# Mutations in a minibinder against a DjlA domain-containing protein

The target was the co-chaperone DjlA N-terminal domain-containing protein.

Target sequence: MFMDLLTRLMGDTAAPIDRDDAELAIAALLVRLARADDHYDQAERDRIEQVLSRRGLTAAEAAARRAQAEALEAEASDTVRFTRQIKDRIALEDRRAVLAALWEVAYADNSRDADEDSLIRLVSSLLGMTDRESAEIRQQVLARTGLEP

Starting binder sequence: SAELEENRRELERVRRLLRAIDRLERRLERAMAGLRAMGSGGAIQEALSILAALRWVLAFLRPILEYADGMLQSEVERLEREERARQ

Folding the sequences together gives this model.
């Protein structure tokens, strides 16, 4: 249930241009997730701020960033701006290379792990890749490394 | 209850994904260290740039999964309290 919601929402989320934009994009996605079930309250705001603080923000900075993300969500007519940032930051050729690198890293110890496969599916969705494209890249990596089932 | 078991299962899945991120980040750091040890040519710098982008993607996913962990833990605790209160 939650993982299905996360996958849908990540399909529209853009990778930001710089570090400050990245932290705002993360905060905005967390706000969107918290609003998705119509129970956006102080507990949810606190949880968002805790996550932001783990990324190195002070309590005051986390609260300010969460409030900024709420305002951004309220202003956005849709998710078009976030999606465009992914396309601007990571060209299609580089997205394929990033996914190929992920498969190579995942298979570095000659093993296949179901949890790593699930994570790679989430990354593929974030990069805007289809299941077919991801499978093609996986096959190319397996052929190149000689790793067999 | 069925709802409690479903949330426990999802929480365990989120925790497994966070551990997978930890493992992949460690492998990624070793791969980057190995490339740096090979030299500083243009091909090596291009490979490092791609691995840095991958590192960024994994770092982007971590806070999202950490949020999910907190939310699911809170829900599991609420459901456990309700089940105890009925007994």
């Amino acid at each position: 249930m939650f993982m299905d919601l996360l996958t849908r929402l990540m399909g529209d989320t853009a990778a930001p241009i710089d570090r400050d934009d990245a932290e705002l994009a993360i905060a905005a996605l967390l706000v969107r997730l918290a609003r998705a079930d119509d129970h956006y309250d102080q507990a949810e705001r606190d949880r968002i701020e805790q996550v932001l603080s783990r990324r190195g923000l002070t309590a005051a900075e986390a609260a300010a960033r969460r409030a900024q993300a709420e305002a951004l969500e309220a202003e956005a007519s849709d998710t078009v701006r976030f999606t465009r940032q992914i396309k601007d930051r990571i060209a299609l050729e580089d997205r394929r290379a990033v996914l190929a690198a992920l498969w190579e890293v995942a298979y570095a110890d000659n093993s296949r792990d179901a949890d790593e496969d699930s994570l790679i599916r989430l990354v593929s969705s974030l990069l805007g890749m289809t299941d077919r494209e991801s499978a093609e890249i996986r096959q190319q990596v397996l052929a190149r490394t000689g790793l067999e089932p | 209850s069925a709802e409690l078991e479903e949330n426990r299962r999802e929480l365990e899945r989120v925790r497994r994904l966070l551990r997978a991120i930890d493992r992949l980040e460690r492998r990624l750091e070793r791969a980057m260290a190995g490339l740096r040890a090979m030299g500083s040519g243009g091909a090596i710098q291009e490979a490092l740039s791609i691995l840095a982008a991958l590192r960024w993607v994994l770092a982007f996913l971590r806070p999202i999964l950490e949020y999910a962990d907190g939310m699911l833990q809170s829900e599991v605790e609420r459901l456990e309290r309700e089940e105890r209160a009925r007994q």

All structures and changes in binding described here were predicted by computation, not measured.

## Arginine 27 to methionine

The predicted outcome of mutating binder arginine 27 to methionine was a loss of binding. From the first helix, Arg27 had formed salt bridges with target Asp109 and Glu116 and a hydrogen bond to the Ala106 backbone. The variant could not be placed reliably, probably because methionine offered these acidic residues no positive charge. The starting design remained the running best.

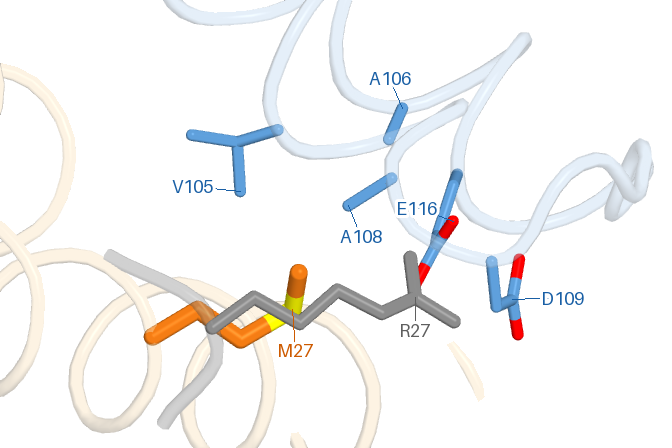
Arginine 27 (gray) to methionine (orange), with target residues including Ala106, Asp109 and Glu116 in blue. In every panel, a dashed line is a polar contact in that particular model; the description keeps to bonds found in a majority of the models.

## Leucine 28 to phenylalanine, isoleucine 50 to arginine

Once these mutations were made, the binder was predicted to grip about as tightly as the running best. Phe28 reached target Leu102 and Val105, where leucine had only grazed Val105. On the second helix, Arg50 lost isoleucine's contacts with target Asp94, Ala97 and Val98. The effects may have cancelled, and neither mutation was kept.

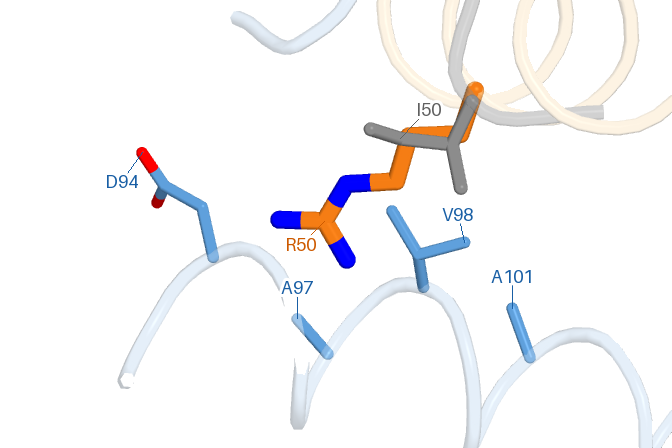
Isoleucine 50 to arginine, with target Asp94, Ala97 and Val98.

## Leucine 17 to arginine

The leucine 17 to arginine variant was expected to bind more weakly than the running best. Leu17 had rested against target Met3, Ser118 and Leu119, and no dependable complex emerged with arginine. This largely nonpolar patch probably disfavored a charge.

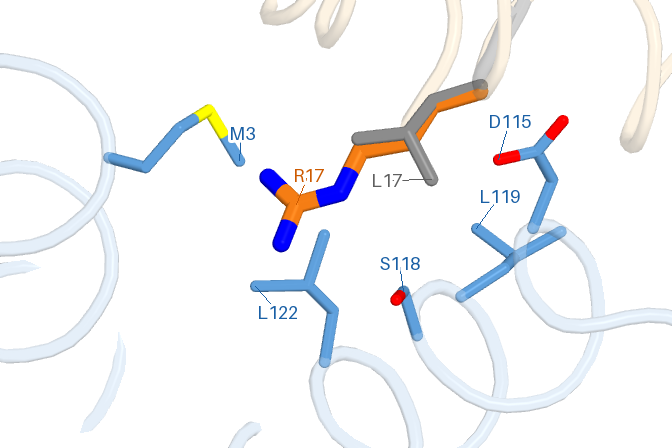
Leucine 17 to arginine, overlaid on the earlier pose, with target Met3, Ser118 and Leu119.

## Leucine 17 to tryptophan, alanine 68 to glycine

The computed outcome of this pair was a large improvement in binding. Trp17 kept leucine's contacts, reached target Leu122 and hydrogen-bonded to Ser118, as its broad ring and NH group allowed. Gly68 only brushed target Phe2, against which alanine had packed. Neither mutation could be credited alone, and both were carried into the new running best.

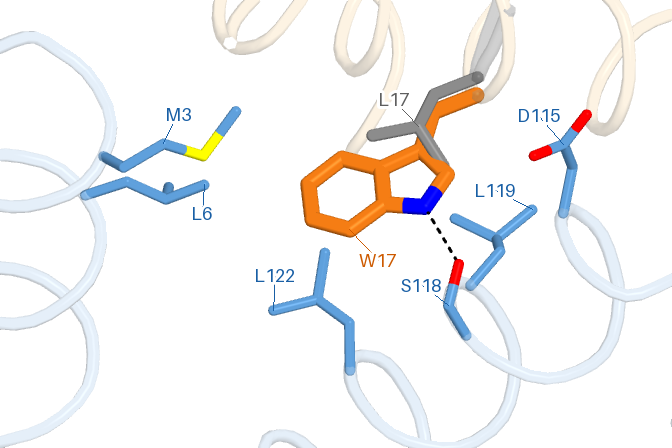
Leucine 17 to tryptophan, with target Met3, Ser118, Leu119 and Leu122.

## Leucine 24 to arginine, isoleucine 50 to tyrosine

With both mutations made, the modelled grip was far looser than that of the running best. Leu24 had nestled among target Leu102, Val105, Ala106 and Glu116, while Ile50 had met Asp94, Ala97 and Val98. No reliable placement was found; burying a charge or crowding in a ring could each have been responsible.

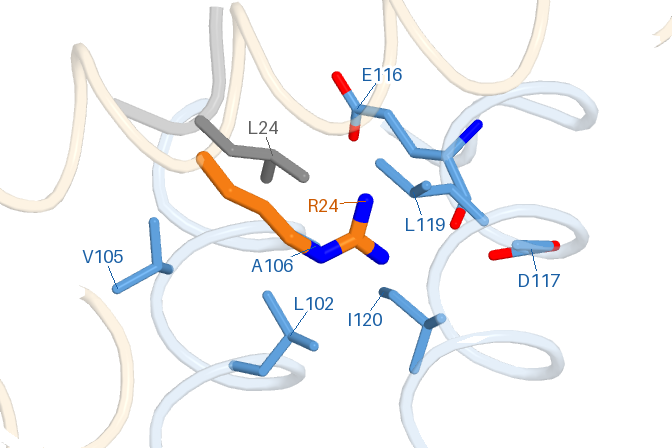
Leucine 24 to arginine, overlaid on the earlier pose, with target Leu102, Val105 and Ala106.

## Alanine 20 to arginine, phenylalanine 60 to valine

This variant was expected to bind far more weakly than the running best. Ala20 had lain against target Glu116, and Phe60 had covered a patch including target Ile26, Leu29 and Phe82. The new complex was uncertain, but arginine may have been too long for its site and valine too short.

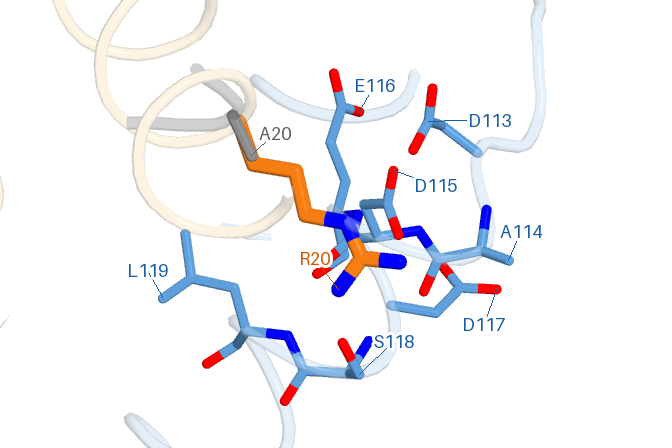
Alanine 20 to arginine, overlaid on the earlier pose, with target Asp115 and Glu116.

## Arginine 27 to lysine

Mutating arginine 27 to lysine brought an improvement in predicted binding. Lys27 preserved the salt bridges to target Asp109 and Glu116 and the backbone hydrogen bond, and added packing against target Ala106. Unlike methionine, lysine retained the charge, perhaps in a better-fitting shape than arginine. This variant became the running best.

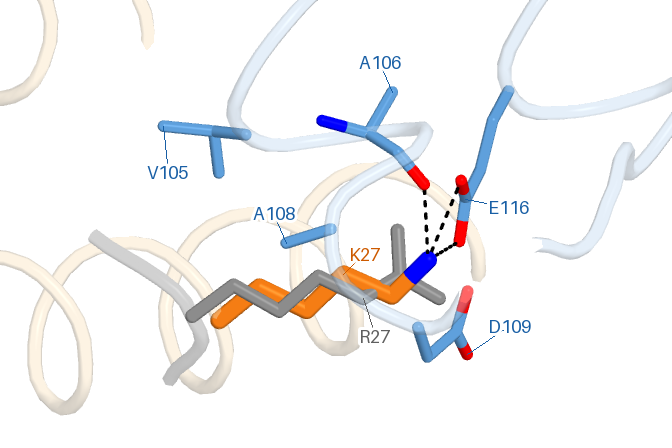
Arginine 27 to lysine, with target Ala106, Asp109 and Glu116.

## Asparagine 7 to valine, leucine 54 to phenylalanine, tyrosine 67 to methionine

After these mutations, the binder was predicted to hold far more loosely than the running best. Tyr67 had contacted target Leu30, Leu33, Ala34, Arg47 and Ile48; the binder shifted, and Met67 met Ala22, Ala25 and Ile26 instead. Phe54 traded target Val98 for Val123, and Val7 lost a faint contact with target Met1. Removing the tyrosine ring may have released an anchor, though its effect was not isolated.

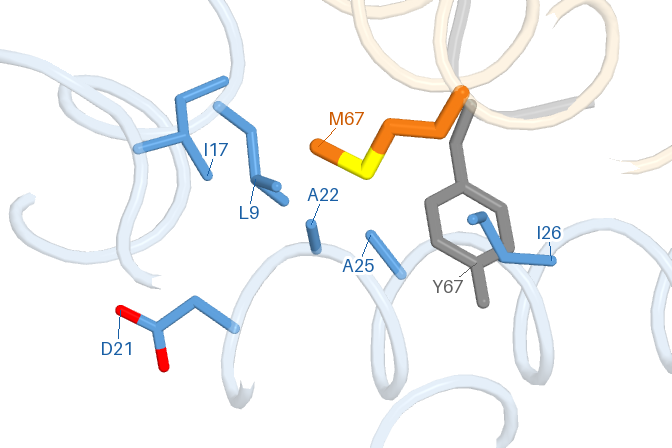
Tyrosine 67 to methionine, the old binder overlaid on the new pose, with target Ala22, Ala25 and Ile26.

## Glutamate 10 to proline, leucine 24 to phenylalanine, isoleucine 50 to alanine

Far weaker binding was expected of this variant than of the running best. Glu10 had hydrogen-bonded to the backbone of target Met1 and Phe2, whereas Pro10, a poor helix former, lay against target Arg47 in a shifted complex. Phe24 touched more of the target and Ala50 less. Losing hold of the target's N-terminus plausibly contributed.

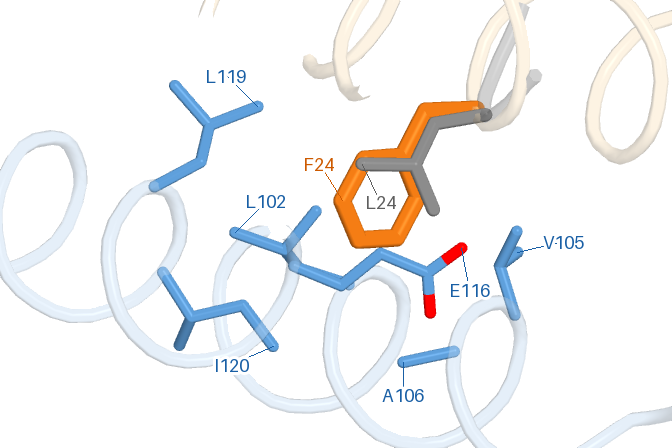
Leucine 24 to phenylalanine, the old binder overlaid on the new pose, with target Val105, Leu119 and Ile120.

## Glutamate 46 to arginine

The computed outcome of glutamate 46 to arginine was essentially no change in binding. Glu46 had lacked a lasting partner, while Arg46 formed a salt bridge with target Asp94. Packing lost farther along the second helix may have offset it, and the mutation was set aside.

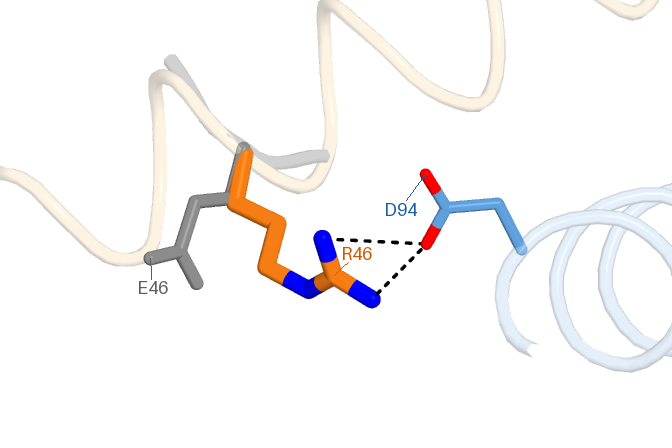
Glutamate 46 to arginine, with target Asp94.

## Alanine 20 to methionine, glycine 68 to phenylalanine, leucine 72 to glycine

Once these mutations were made, the predicted grip was far looser than that of the running best. Ala20 had fitted against target Asp115, Glu116 and Leu119, while Leu72 and, faintly, Gly68 had touched target Phe2. No trustworthy complex emerged. Crowding at the two small positions and loss of leucine's packing were both possible causes.

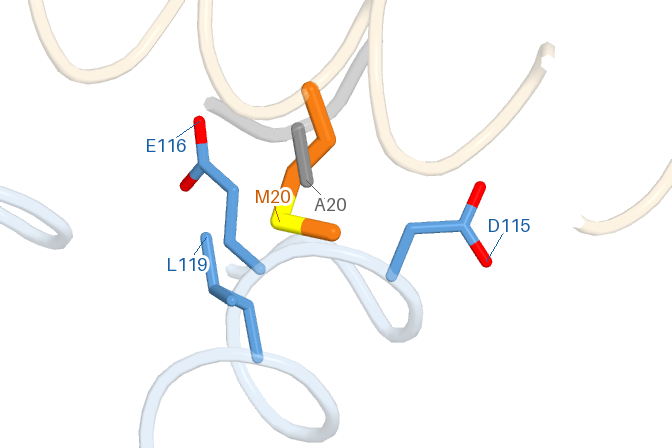
Alanine 20 to methionine, with target Asp115, Glu116 and Leu119.

## Glutamate 10 to phenylalanine

The glutamate 10 to phenylalanine variant was expected to bind more weakly than the running best. The hydrogen bonds to target Met1 and Phe2 disappeared, and the binder moved, bringing Phe10 against target Leu30 and Arg47. Binder Arg16 also lost its salt bridge with target Asp115. As with proline, the shift suggested that glutamate helped position the first helix.

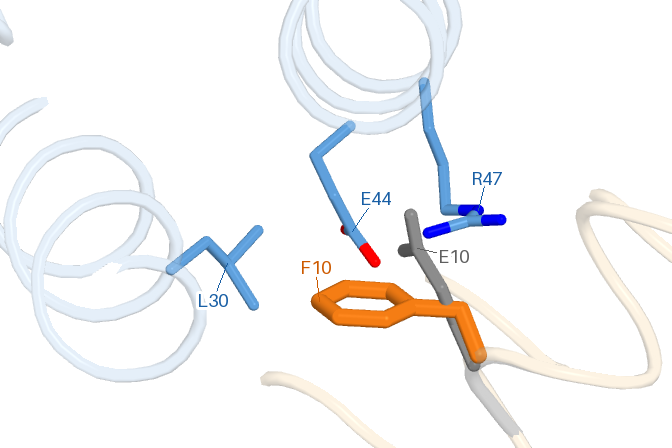
Glutamate 10 to phenylalanine, the old binder overlaid on the new pose, with target Leu30 and Arg47.

## Leucine 24 to tyrosine, alanine 53 to tryptophan, leucine 72 to tyrosine

The modelled outcome of these mutations was a large loss of binding. Tyr24 added a hydrogen bond to the backbone of target Leu102, and Trp53 exchanged alanine's contact with target Ile90 for Ile86, Val98 and Leu127. However, binder Tyr72 and Val14 both lost target Phe2. The larger rings may have gained local contacts at the expense of overall fit.

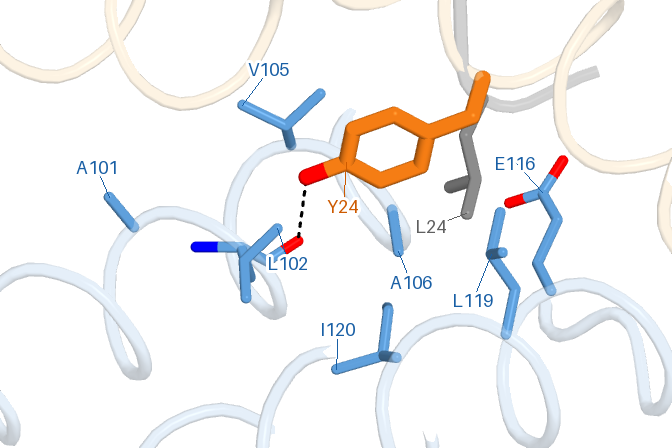
Leucine 24 to tyrosine, with target Leu102, Val105, Ala106 and Ile120.

## Lysine 27 to histidine, tryptophan 56 to phenylalanine

With this pair in place, the binder was predicted to grip far more loosely than the running best. His27, shorter and mostly uncharged, kept only target Val105 and lost both salt bridges. Phe56 met target Ile17 and Arg19 rather than Ile86 and Arg89. The result fitted a need for charge at position 27, although Phe56 may have contributed.

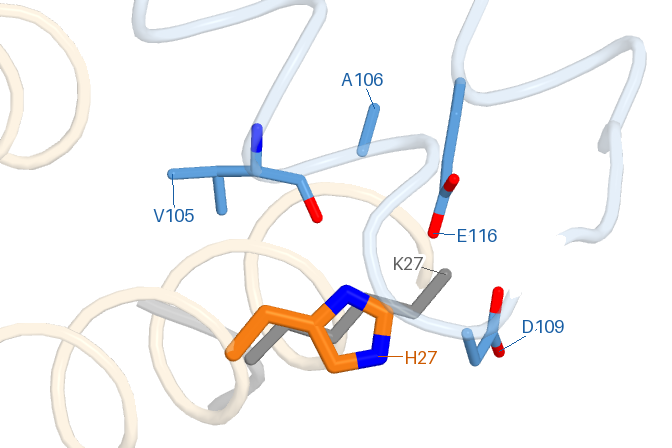
Lysine 27 to histidine, with target Val105, Asp109 and Glu116.

## Valine 57 to isoleucine, leucine 79 to glutamate

This variant was expected to bind about as tightly as the running best. Ile57 touched target Val123 just as valine had, and binder position 79 made no persistent contact before or after. Neither mutation was kept.

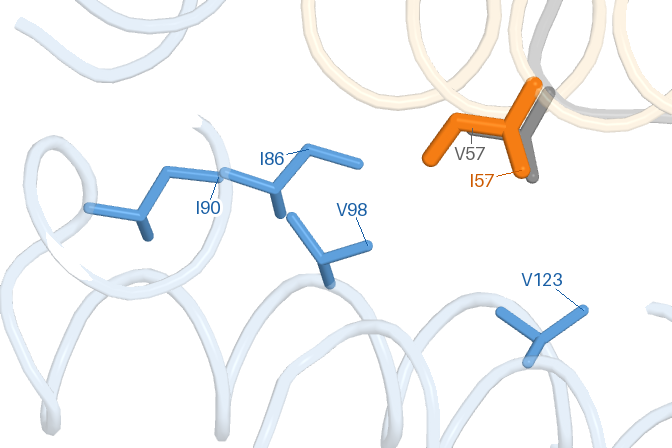
Valine 57 to isoleucine, with target Val98 and Val123.

## Tryptophan 17 to leucine, glutamate 46 to arginine, leucine 54 to alanine

The predicted outcome of these mutations was an improvement in binding. Leu17 gave up target Leu122 and the Ser118 hydrogen bond, Ala54 kept target Leu102 but lost Val98, and Arg46 found no stable partner. Elsewhere, binder Glu10, Val14 and Leu24 gained packing against target Met1, Met3 and Ile120, respectively. Smaller side chains may have let the helices settle, but the contacts did not clearly explain the gain. All three mutations were kept.

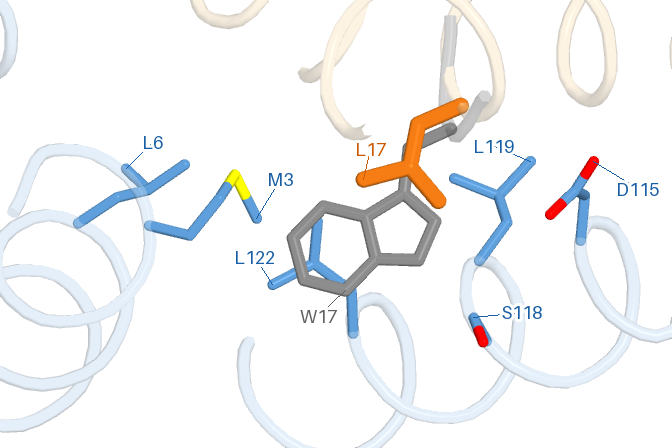
Tryptophan 17 to leucine, with target Met3, Ser118, Leu119 and Leu122.

## The best design and what the target favored

This last variant was the best overall, with far stronger predicted binding than the start. Its net mutations were arginine 27 to lysine, glutamate 46 to arginine, leucine 54 to alanine and alanine 68 to glycine.

Final binder sequence: SAELEENRRELERVRRLLRAIDRLERKLERAMAGLRAMGSGGAIQRALSILAAARWVLAFLRPILEYGDGMLQSEVERLEREERARQ

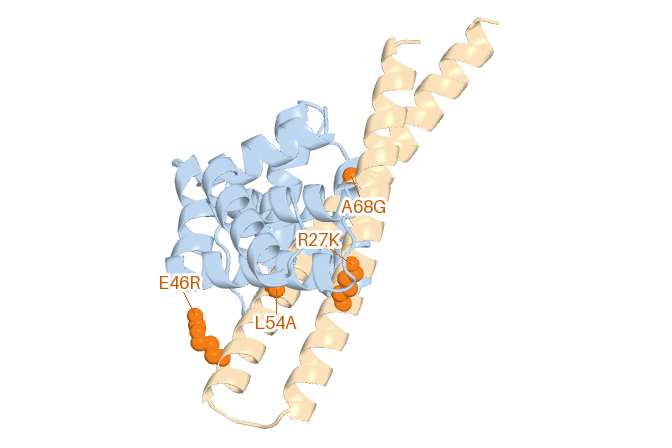
The final complex, with the target pale blue, the binder pale orange and side chains differing from the start as orange spheres.

On the binder's first helix, the predictions favored glutamate at 10 to hold the target's N-terminal backbone, a hydrophobic residue at 17, alanine at 20 and leucine at 24. Positive residues at 16, 23 and especially 27, where lysine did best, paired with target Asp109, Asp113, Asp115 and Glu116. On the second helix, the favored designs kept Ile50, Phe60, Tyr67 and Leu72 against largely nonpolar target surfaces.

The predictions argued against removing the charge at binder position 27, placing arginine at 17 or giving up the hydrogen bonds at 10. Less certainly, since the mutations came in combination, they also disfavored enlarging positions 20 and 24 or removing the aromatic rings at 60 and 67.